# Fitting a minibinder to 6-carboxy-5,6,7,8-tetrahydropterin synthase

This site on bacterial 6-carboxy-5,6,7,8-tetrahydropterin synthase poses a problem of mixed chemistry. Leucines and valines on a strand and nearby helices lie among histidines, glutamines, serines and aspartates, so a binder has to cover nonpolar surface while leaving polar groups with partners or access to water. Every structure here is a model, and each stated effect on binding comes from a calculation rather than a measurement.

Target sequence: MLTCIKEYKDIPFAHRQYRHEGHCAFIHGHNWNIKITFKAATLDQSGFVMDFGKLKPIRNWIDHHLDHACLLSSNDPLLDTLLAFNQQHHVFKLLVLEDVSCEGLAQHLWQVFSSILQQETGGRVAIHSIEVFENKSNAVVFTPQGVQG

Starting minibinder, 83 residues: GEYLVKSKKALKLARDLVKEQGVIVDKELLDNSEELYIKFYKKDGKNKARVRDKHGIVVGRINIDKLNEKARELLEELMKEIQ

Backbone model:
């Protein structure tokens, strides 16, 4: 089993973690990093685990949905107010998900990027882990297989 | 509950409903997804619907209690299609 790594650095986006008290509920942003560890049992025709030339759809997804975005939870009590404000004033590039924490985003990215890999590689390549860094000190690692029993 | 919206007719009805009287959250995903999911729920005593793509991205929201006649007809036709 071989792995390879692609990292997407300095992606600016904001989020609101509405369940936190006080200042934690402010919309705030980071320059995020996303690191994907790919795995495969077999190599492609060129001897690669993952041909990085086939990763354009992942880059395009990041650029379209995350770059300069504001992530809001579908469960946020203020969501309808913010949606109405944005419909009138168009100040946010929105991505609305159930969970917009580092943990929720890591799991969401795993789902999306796995779907893209299924399309691009026919299932040969899987994701070993997604790492989401909100800064150099704080990151979440999602490993879809979890802890070995 | 949550209902799969996948037929061409159902997708058009869902898109038309959100555009008629809903709030568009993500226009490109609303217009271009090959399948959508609509969930009916109650919040603060009001009946609402949420439309998402297959990955959980919300693309539209609808206040069902305040539909005009055209939007109500679209919803009725949509519900026939998605059973």
């Amino acid at each position: 089993m071989l792995t390879c790594i692609k990292e997407y650095k300095d992606i600016p986006f904001a989020h609101r973690q509405y369940r936190h008290e006080g200042h934690c509920a402010f919309i705030h942003g980071h320059n995020w990093n996303i690191k994907i560890t790919f795995k495969a049992a077999t190599l492609d025709q060129s001897g690669f685990v993952m041909d990085f030339g086939k990763l354009k759809p992942i880059r395009n997804w990041i650029d379209h949905h995350l770059d300069h975005a504001c992530l809001l939870s579908s469960n946020d009590p203020l969501l309808d107010t913010l949606l109405a404000f944005n419909q009138q004033h168009h100040v946010f590039k929105l991505l609305v998900l159930e969970d917009v924490s580092c943990e929720g985003l890591a799991q969401h990215l795993w789902q999306v990027f796995s779907s893209i890999l299924q399309q691009e590689t026919g299932g040969r390549v899987a994701i070993h882990s997604i790492e989401v860094f909100e800064n150099k000190s704080n990151a979440v690692v999602f490993t879809p297989q979890g802890v070995q029993g | 509950g949550e209902y799969l919206v996948k037929s061409k007719k159902a997708l058009k009805l869902a898109r038309d409903l959100v555009k008629e009287q809903g709030v568009i959250v993500d226009k490109e995903l609303l217009d271009n997804s090959e399948e959508l999911y609509i969930k009916f729920y109650k919040k603060d005593g009001k009946n609402k619907a949420r439309v998402r793509d297959k990955h959980g991205i919300v693309v539209g929201r609808i206040n069902i209690d305040k539909l005009n006649e055209k939007a109500r007809e679209l919803l009725e036709e949509l519900m026939k299609e998605i059973q």

At the start, binder V58 pairs its backbone with that of target strand residue V96, while binder H55 and I57 reach target H108. Binder V23 and V25 cover target L83, binder E28 and L29 meet target H64 and H65, and binder K48 and R61 form salt bridges with target D80. Each trial alters the current lead, the best design so far, and is compared with it.

## Trial 1: K54F

Binder K54, a loop residue that only grazes target S115 and Q119, becomes phenylalanine. The swap is predicted to be harmless but brings no gain, and it is not kept. F54 finds no lasting partner, although binder K43 picks up a hydrogen bond to the backbone of target D76. Position 54 probably lies too far toward the rim to bury a ring.

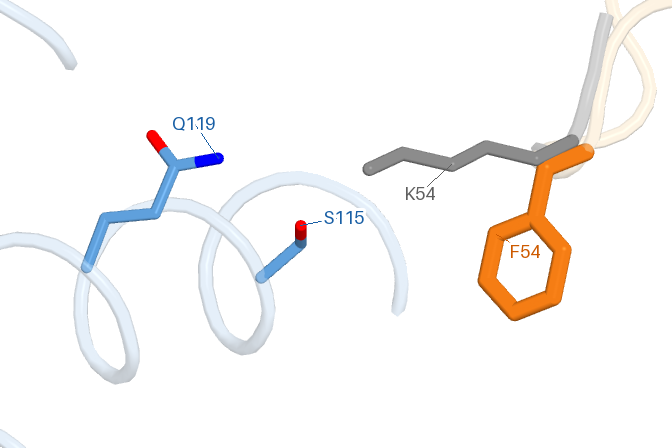
K54F beside target S115 and Q119, with the old side chain in gray, the new one in orange and target residues in blue. In every panel, a dashed line is a polar contact in that particular model; some don't hold up in repeat predictions, and the text doesn't count them.

## Trial 2: L29M

In the binder's second helix, L29 rests against target H65 and is replaced by methionine. The variant scores about level with the current lead, so leucine stays. M29 meets the same histidine, suggesting that either medium-sized nonpolar side chain can cover it.

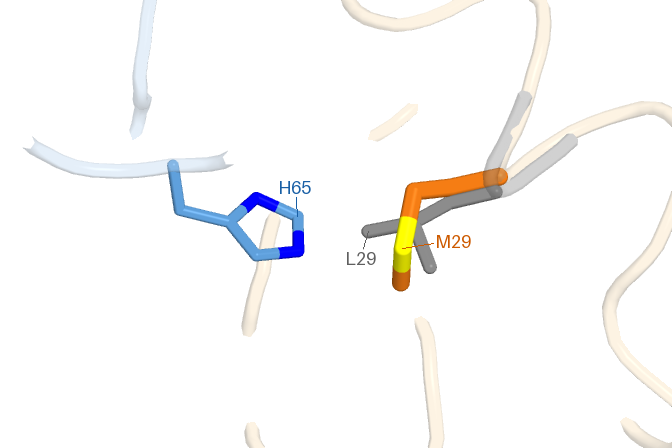
L29M next to target H65.

## Trial 3: D26E/L29A/K48E/H55S

Binder D26, in a loop, brushes target H65, and L29 leans on that same residue. K48, in the third strand, pairs with target D80, while loop residue H55 touches target V112 and makes a backbone hydrogen bond to target H108. Swapping all four gives a large predicted loss, and the starting design remains in place.

The variant cannot be placed reliably on the target. Trimming side chains and putting an acid opposite D80 are plausible causes, but their effects cannot be separated.

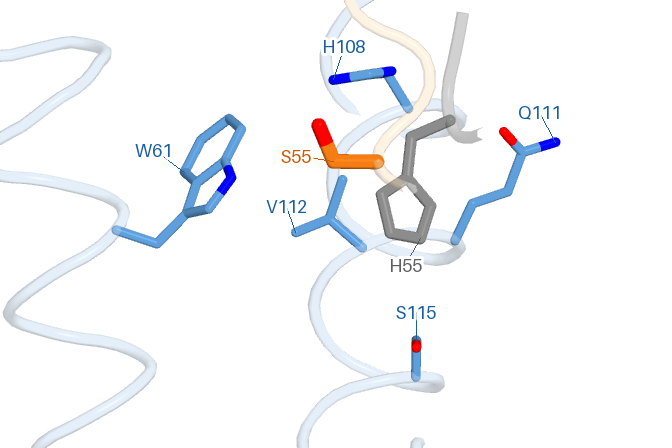
H55S with target W61, H108, Q111, V112 and S115.

## Trial 4: H55F

Binder H55, with its contacts to target H108 and V112, now changes alone to phenylalanine. The predicted effect is positive, and the variant becomes the current lead. F55 preserves the backbone hydrogen bond to H108 and lies across target Q111, V112 and S115. The larger, nonpolar ring probably covers this helix face more fully and is easier to take out of water than histidine.

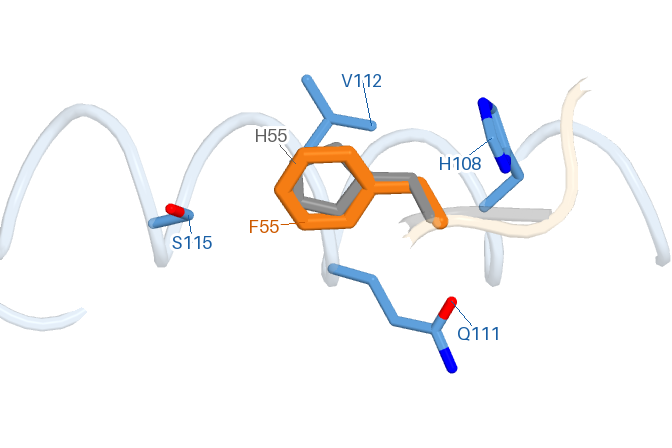
H55F with target H108, Q111, V112 and S115.

## Trial 5: V25I

Binder loop residue V25 sits against target L83 and V96, and isoleucine lengthens it by one carbon. The predicted effect is neutral, and valine is retained. I25 touches the same residues, so the extra carbon seems to fit without reaching anything useful.

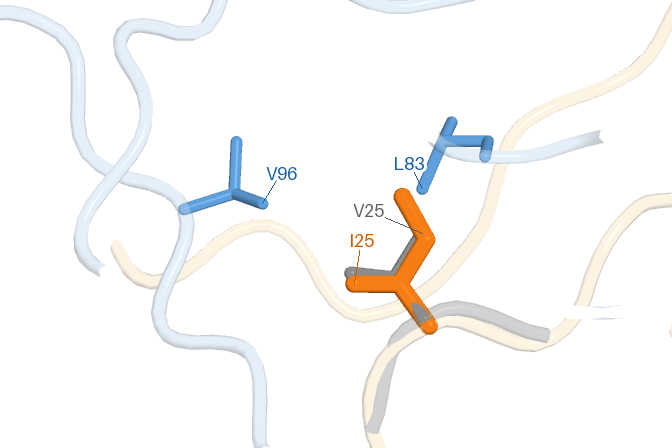
V25I beside target L83 and V96.

## Trial 6: V23K

Nearby, binder V23 also contacts target L83 and is exchanged for lysine. This is predicted to be harmful, and the swap is dropped. K23 still lies against L83, so the contacts alone do not explain the result. One possibility is the cost of holding a charge beside a nonpolar patch.

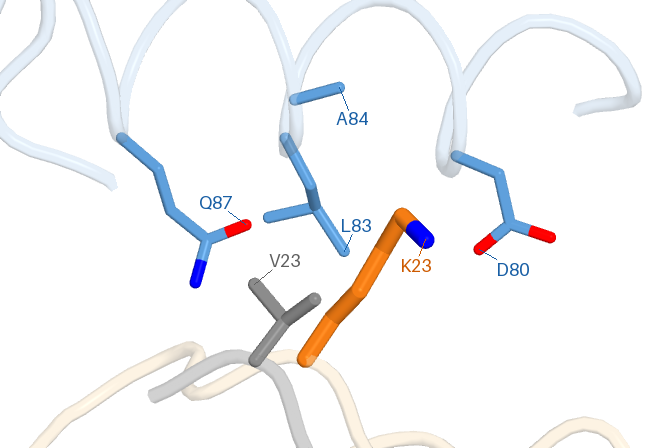
V23K among target D80, L83, A84 and Q87.

## Trial 7: G22T/V25W/E28S/K48H

This trial changes binder G22, a loop residue skimming target Q87, and V25, on target L83 and V96. It also replaces helix residue E28, hydrogen-bonded to target H64, and K48, the partner of target D80. The variant scores below the current lead and is set aside.

W25 adds target L94 to its contacts, but T22, S28 and H48 hold nothing consistently. Binder F55 loses target Q111, and binder I57 loses target L97 and H108. The bulky tryptophan may lift the binder away, though the missing polar contacts could matter as much.

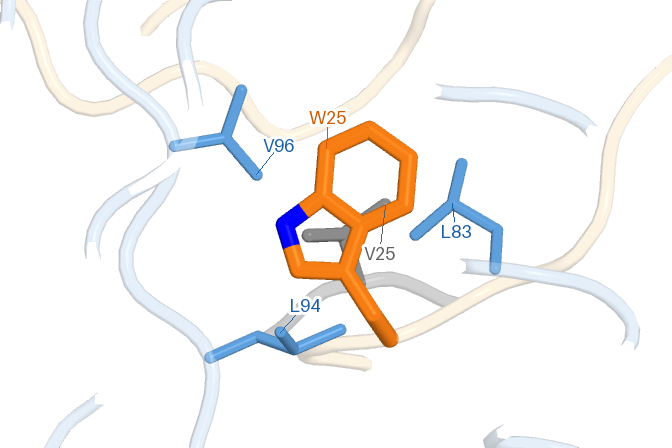
V25W with target L83, L94 and V96.

## Trial 8: R50M

Binder R50, in the third strand, lies against target loop residue S74 and becomes methionine. The result is a predicted gain, and M50 joins F55 in the current lead. Methionine keeps the contact, and binder R52 now hydrogen-bonds to S74. Removing a bulky positive neighbor may let R52 settle toward the serine.

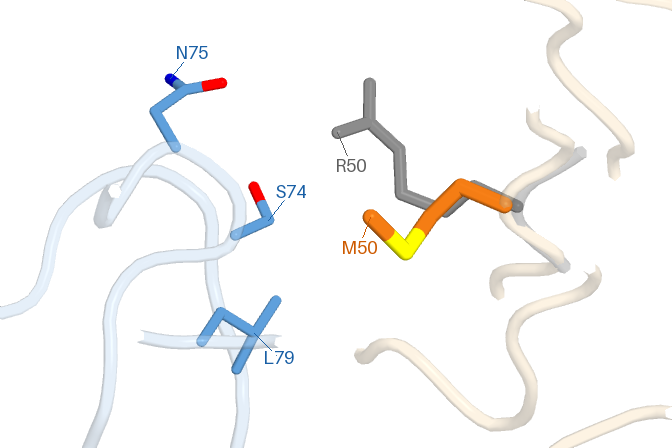
R50M near target S74, N75 and L79.

## Trial 9: F55K

Lysine replaces binder F55, which covers target Q111, V112 and S115 and has a backbone hydrogen bond to H108. The predicted effect is strongly negative, so phenylalanine stays. K55 makes only glancing contact with H108 and S115, and the bond from binder R52 to target S74 disappears. A flexible, charged chain is probably a poor cover for the surface around V112.

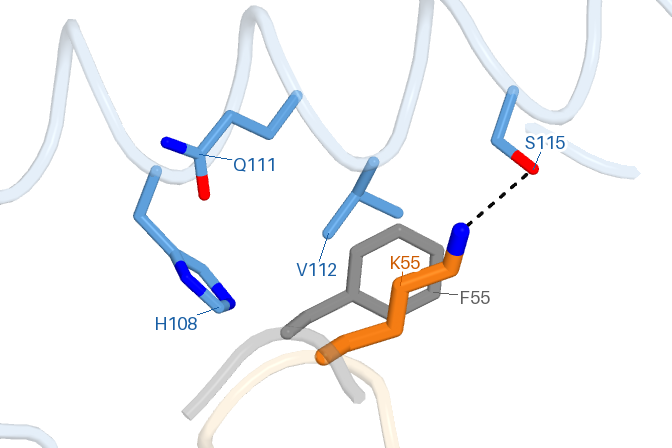
F55K with target H108, Q111, V112 and S115.

## Trial 10: V25E

Binder V25, nestled against target L83 and V96, becomes glutamate. The variant scores far below the current lead and is discarded. No dependable bound arrangement emerges, leaving no new contacts to inspect. The likely difficulty is that a carboxylate here would give up water with only hydrocarbon side chains to meet it.

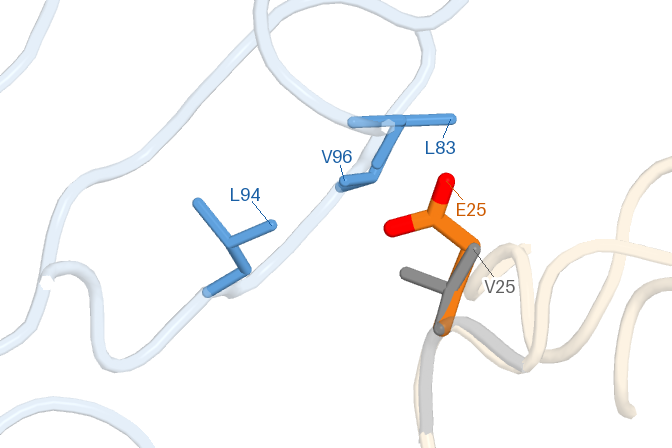
V25E, laid onto the earlier design's pose, with target L83, L94 and V96.

## Trial 11: F55Y

Tyrosine adds a hydroxyl to binder F55, the ring spanning target Q111, V112 and S115. The swap brings a predicted loss and is not adopted.

Y55 keeps V112, S115 and the backbone bond to H108 but lets go of Q111. Elsewhere, binder K43 gains a hydrogen bond to the backbone of target N75, and binder R61 no longer packs closely against target D80. The hydroxyl may shift the ring or be costly to bury, which suggests that being aromatic is not enough here.

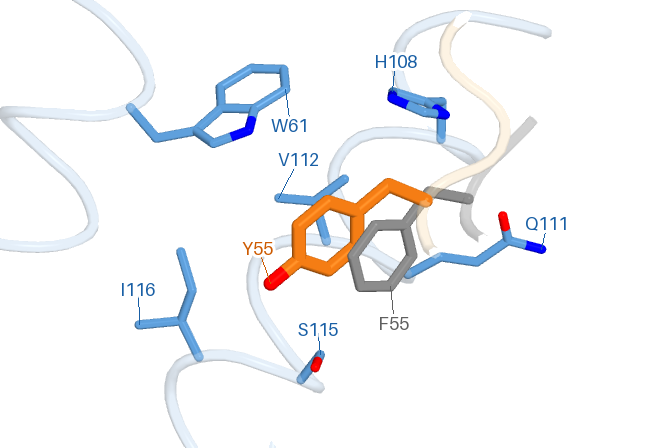
F55Y among target W61, H108, Q111, V112, S115 and I116.

## Trial 12: V58R

Binder loop residue V58 both touches target V96 and shares a backbone hydrogen bond with it. Arginine in its place is predicted to be very harmful, and valine remains. The model gives no trustworthy placement for this variant. Arginine has the same backbone groups, so its length or charge probably prevents the close approach that the pairing requires.

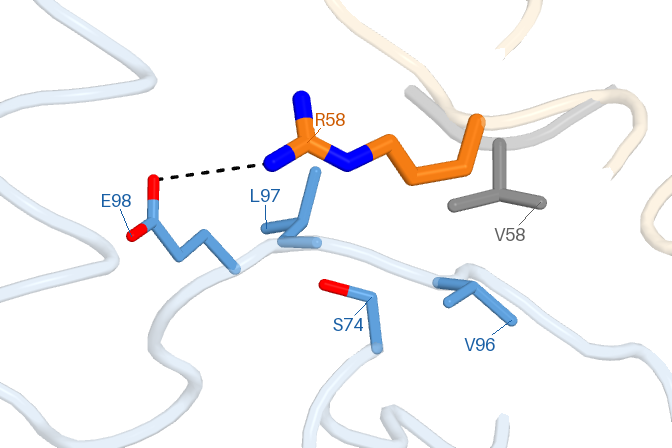
V58R beside target S74, V96, L97 and E98.

## Trial 13: R61I/N63D/K66E/E69D

Binder R61, in the fourth strand, lies against target D80 and forms a salt bridge with it. N63 in that strand, K66 in a loop and E69 in the third helix have no persistent target contact. Together, the swaps are predicted to be helpful, and all four pass into the current lead.

I61 only brushes target L79, D80 and L83, and the other new residues still have no stable partner. The contacts do not explain the gain. A more negative overall charge or a smaller nonpolar residue near the leucines might contribute, but no single swap can take the credit.

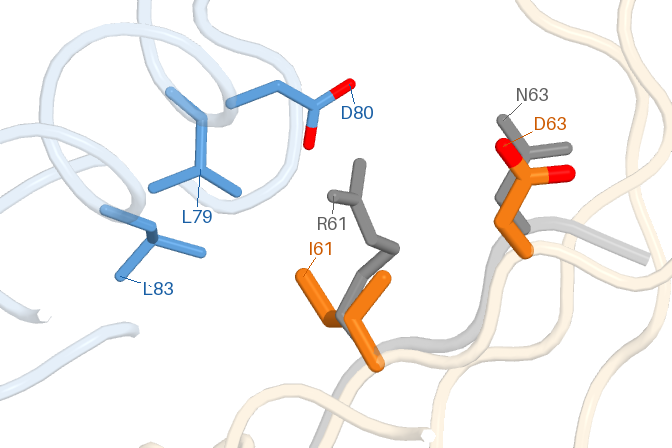
R61I/N63D with target L79, D80 and L83.

## Trial 14: G22H/V25F/F55H/V58Y

These swaps all fall in binder loops. G22 skims target Q87, V25 meets target L83 and V96, F55 covers the helix around target V112, and V58 pairs with target V96. The combination produces a large predicted loss and is not carried forward.

H22 gains a backbone hydrogen bond to Q87, F25 keeps valine's partners, and Y58 retains the backbone pairing while reaching target S74 and L97. However, H55 gives up target Q111 and S115, and binder R52 loses its bond to S74. Trial 4 makes the return to histidine a likely contributor, and the rings at 25 and 58 may add crowding. Reaching new residues does not ensure a better fit.

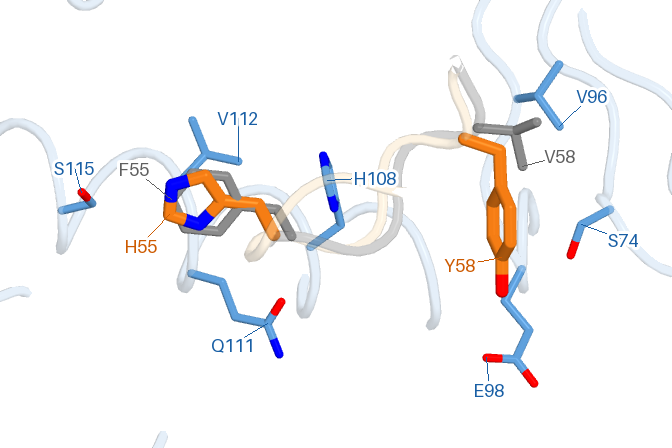
F55H/V58Y with target S74, V96, E98, H108, Q111, V112 and S115.

## Trial 15: D26N/E28R/F55M/I57D

Before these swaps, binder D26 grazes target H65, E28 hydrogen-bonds to target H64, and F55 sits over target V112 and its neighbors. Binder loop residue I57 tucks against target L95, L97 and H108. The predicted effect is strongly negative, leaving the current lead unchanged.

N26 lightly touches target H65 and L94, and R28 contacts H64 without the hydrogen bond. M55 holds target Q111 and V112 but loses S115 and the backbone bond to H108. D57 hydrogen-bonds to H108 and abandons both leucines. Putting a charge at that nonpolar spot is a reasonable suspect, although it is not tested alone.

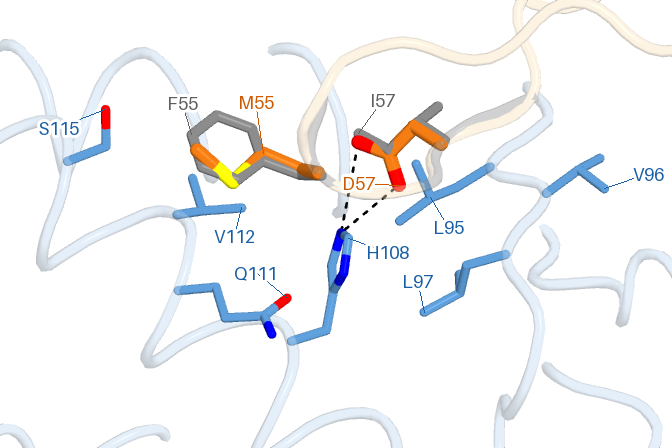
I57D/F55M with target L95, V96, L97, H108, Q111, V112 and S115.

## Trial 16: L29F

Binder L29, resting on target H65, becomes phenylalanine. The variant scores below the current lead, and leucine is kept. F29 touches target H64 as well as H65, so lost contact is not the explanation. Since methionine is tolerated, the rigid, wider ring may simply fit less comfortably beside the histidines.

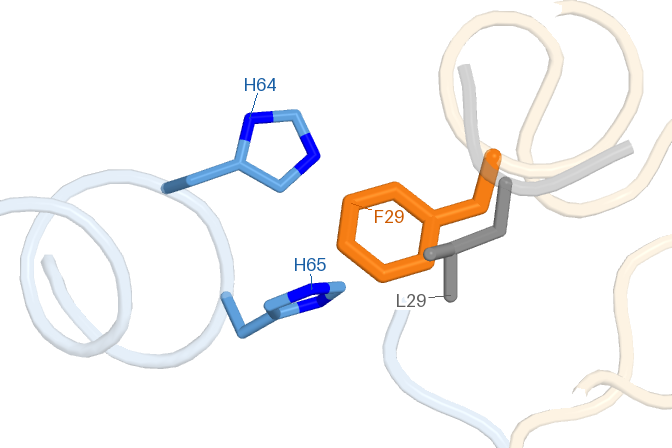
L29F next to target H64 and H65.

## Trial 17: K48P/F55P/I57F/V58L

Prolines replace binder K48, paired with target D80, and F55, on the helix around target V112. Larger side chains replace binder I57, against target L95, L97 and H108, and V58, against target V96. The set is predicted to be severely harmful and is rejected.

The binder's position on the target is left uncertain. Proline restricts the backbone and lacks an amide hydrogen, so it could distort both the third strand and the loop. Added bulk at 57 and 58 may also contribute.

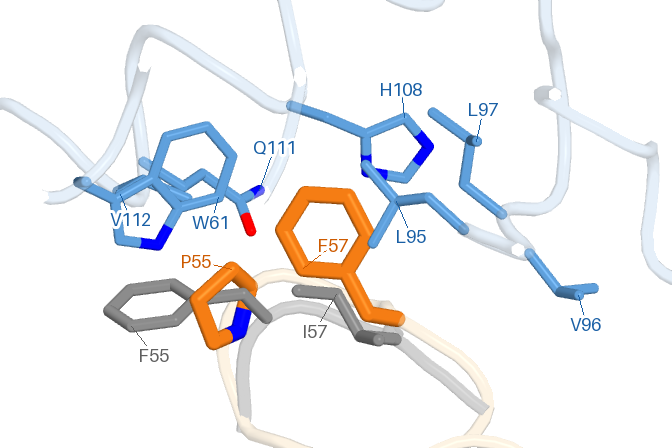
I57F/F55P with target W61, L95, V96, L97, H108, Q111 and V112.

## The final design: R50M/H55F/R61I/N63D/K66E/E69D

The best design is the one from trial 13, which also carries the swaps of trials 4 and 8. It scores far above the start, and its interface is predicted with confidence.

Final sequence: GEYLVKSKKALKLARDLVKEQGVIVDKELLDNSEELYIKFYKKDGKNKAMVRDKFGIVVGIIDIDELNDKARELLEELMKEIQ

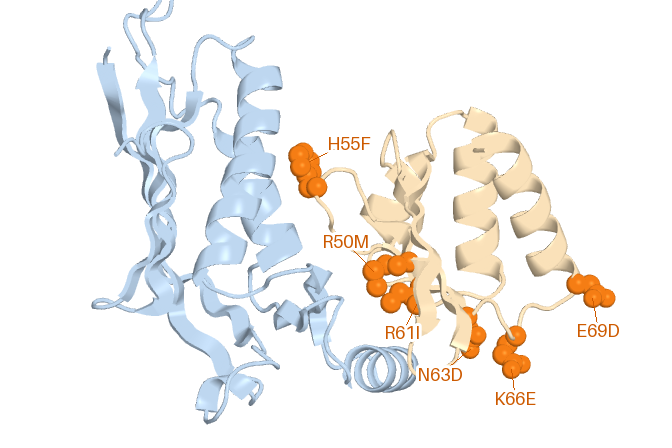
The whole final complex, with the target in pale blue, the binder in pale orange and side chains that differ from the start as orange spheres.

The predictions favor a nonpolar center built on binder positions 55, 57 and 58. Phenylalanine is the best residue tried at 55, where it covers target Q111, V112 and S115 and outscores histidine, tyrosine and lysine. Isoleucine at 57 meets target L95, L97 and H108, although its replacements appear only in combinations. Valine at 58 supports the backbone pairing with target V96.

Beside this center, the models prefer nonpolar side chains of modest size: valine at binder position 23 against target L83 and Q87, valine or isoleucine at 25 against target L83 and V96, and leucine or methionine at 29 against target H65. At binder position 50, methionine is favored over arginine beside target S74.

The modelled rim is polar. Binder E28 hydrogen-bonds to target H64, binder R52 does so to target S74, and binder K43 and K48 form salt bridges with target D80, with K43 also reaching target D76 and P77. None of these binder residues is tested alone, and the original salt bridge from R61 is dispensable, at least alongside its companion swaps.

The predictions argue against the charged residues tried at binder positions 23, 25, 55 and 58, against a ring hydroxyl at 55, and against phenylalanine at 29. With less certainty, they also discourage an acid at 57, large rings at 25, 57 or 58, and prolines in the contacting strand and loop.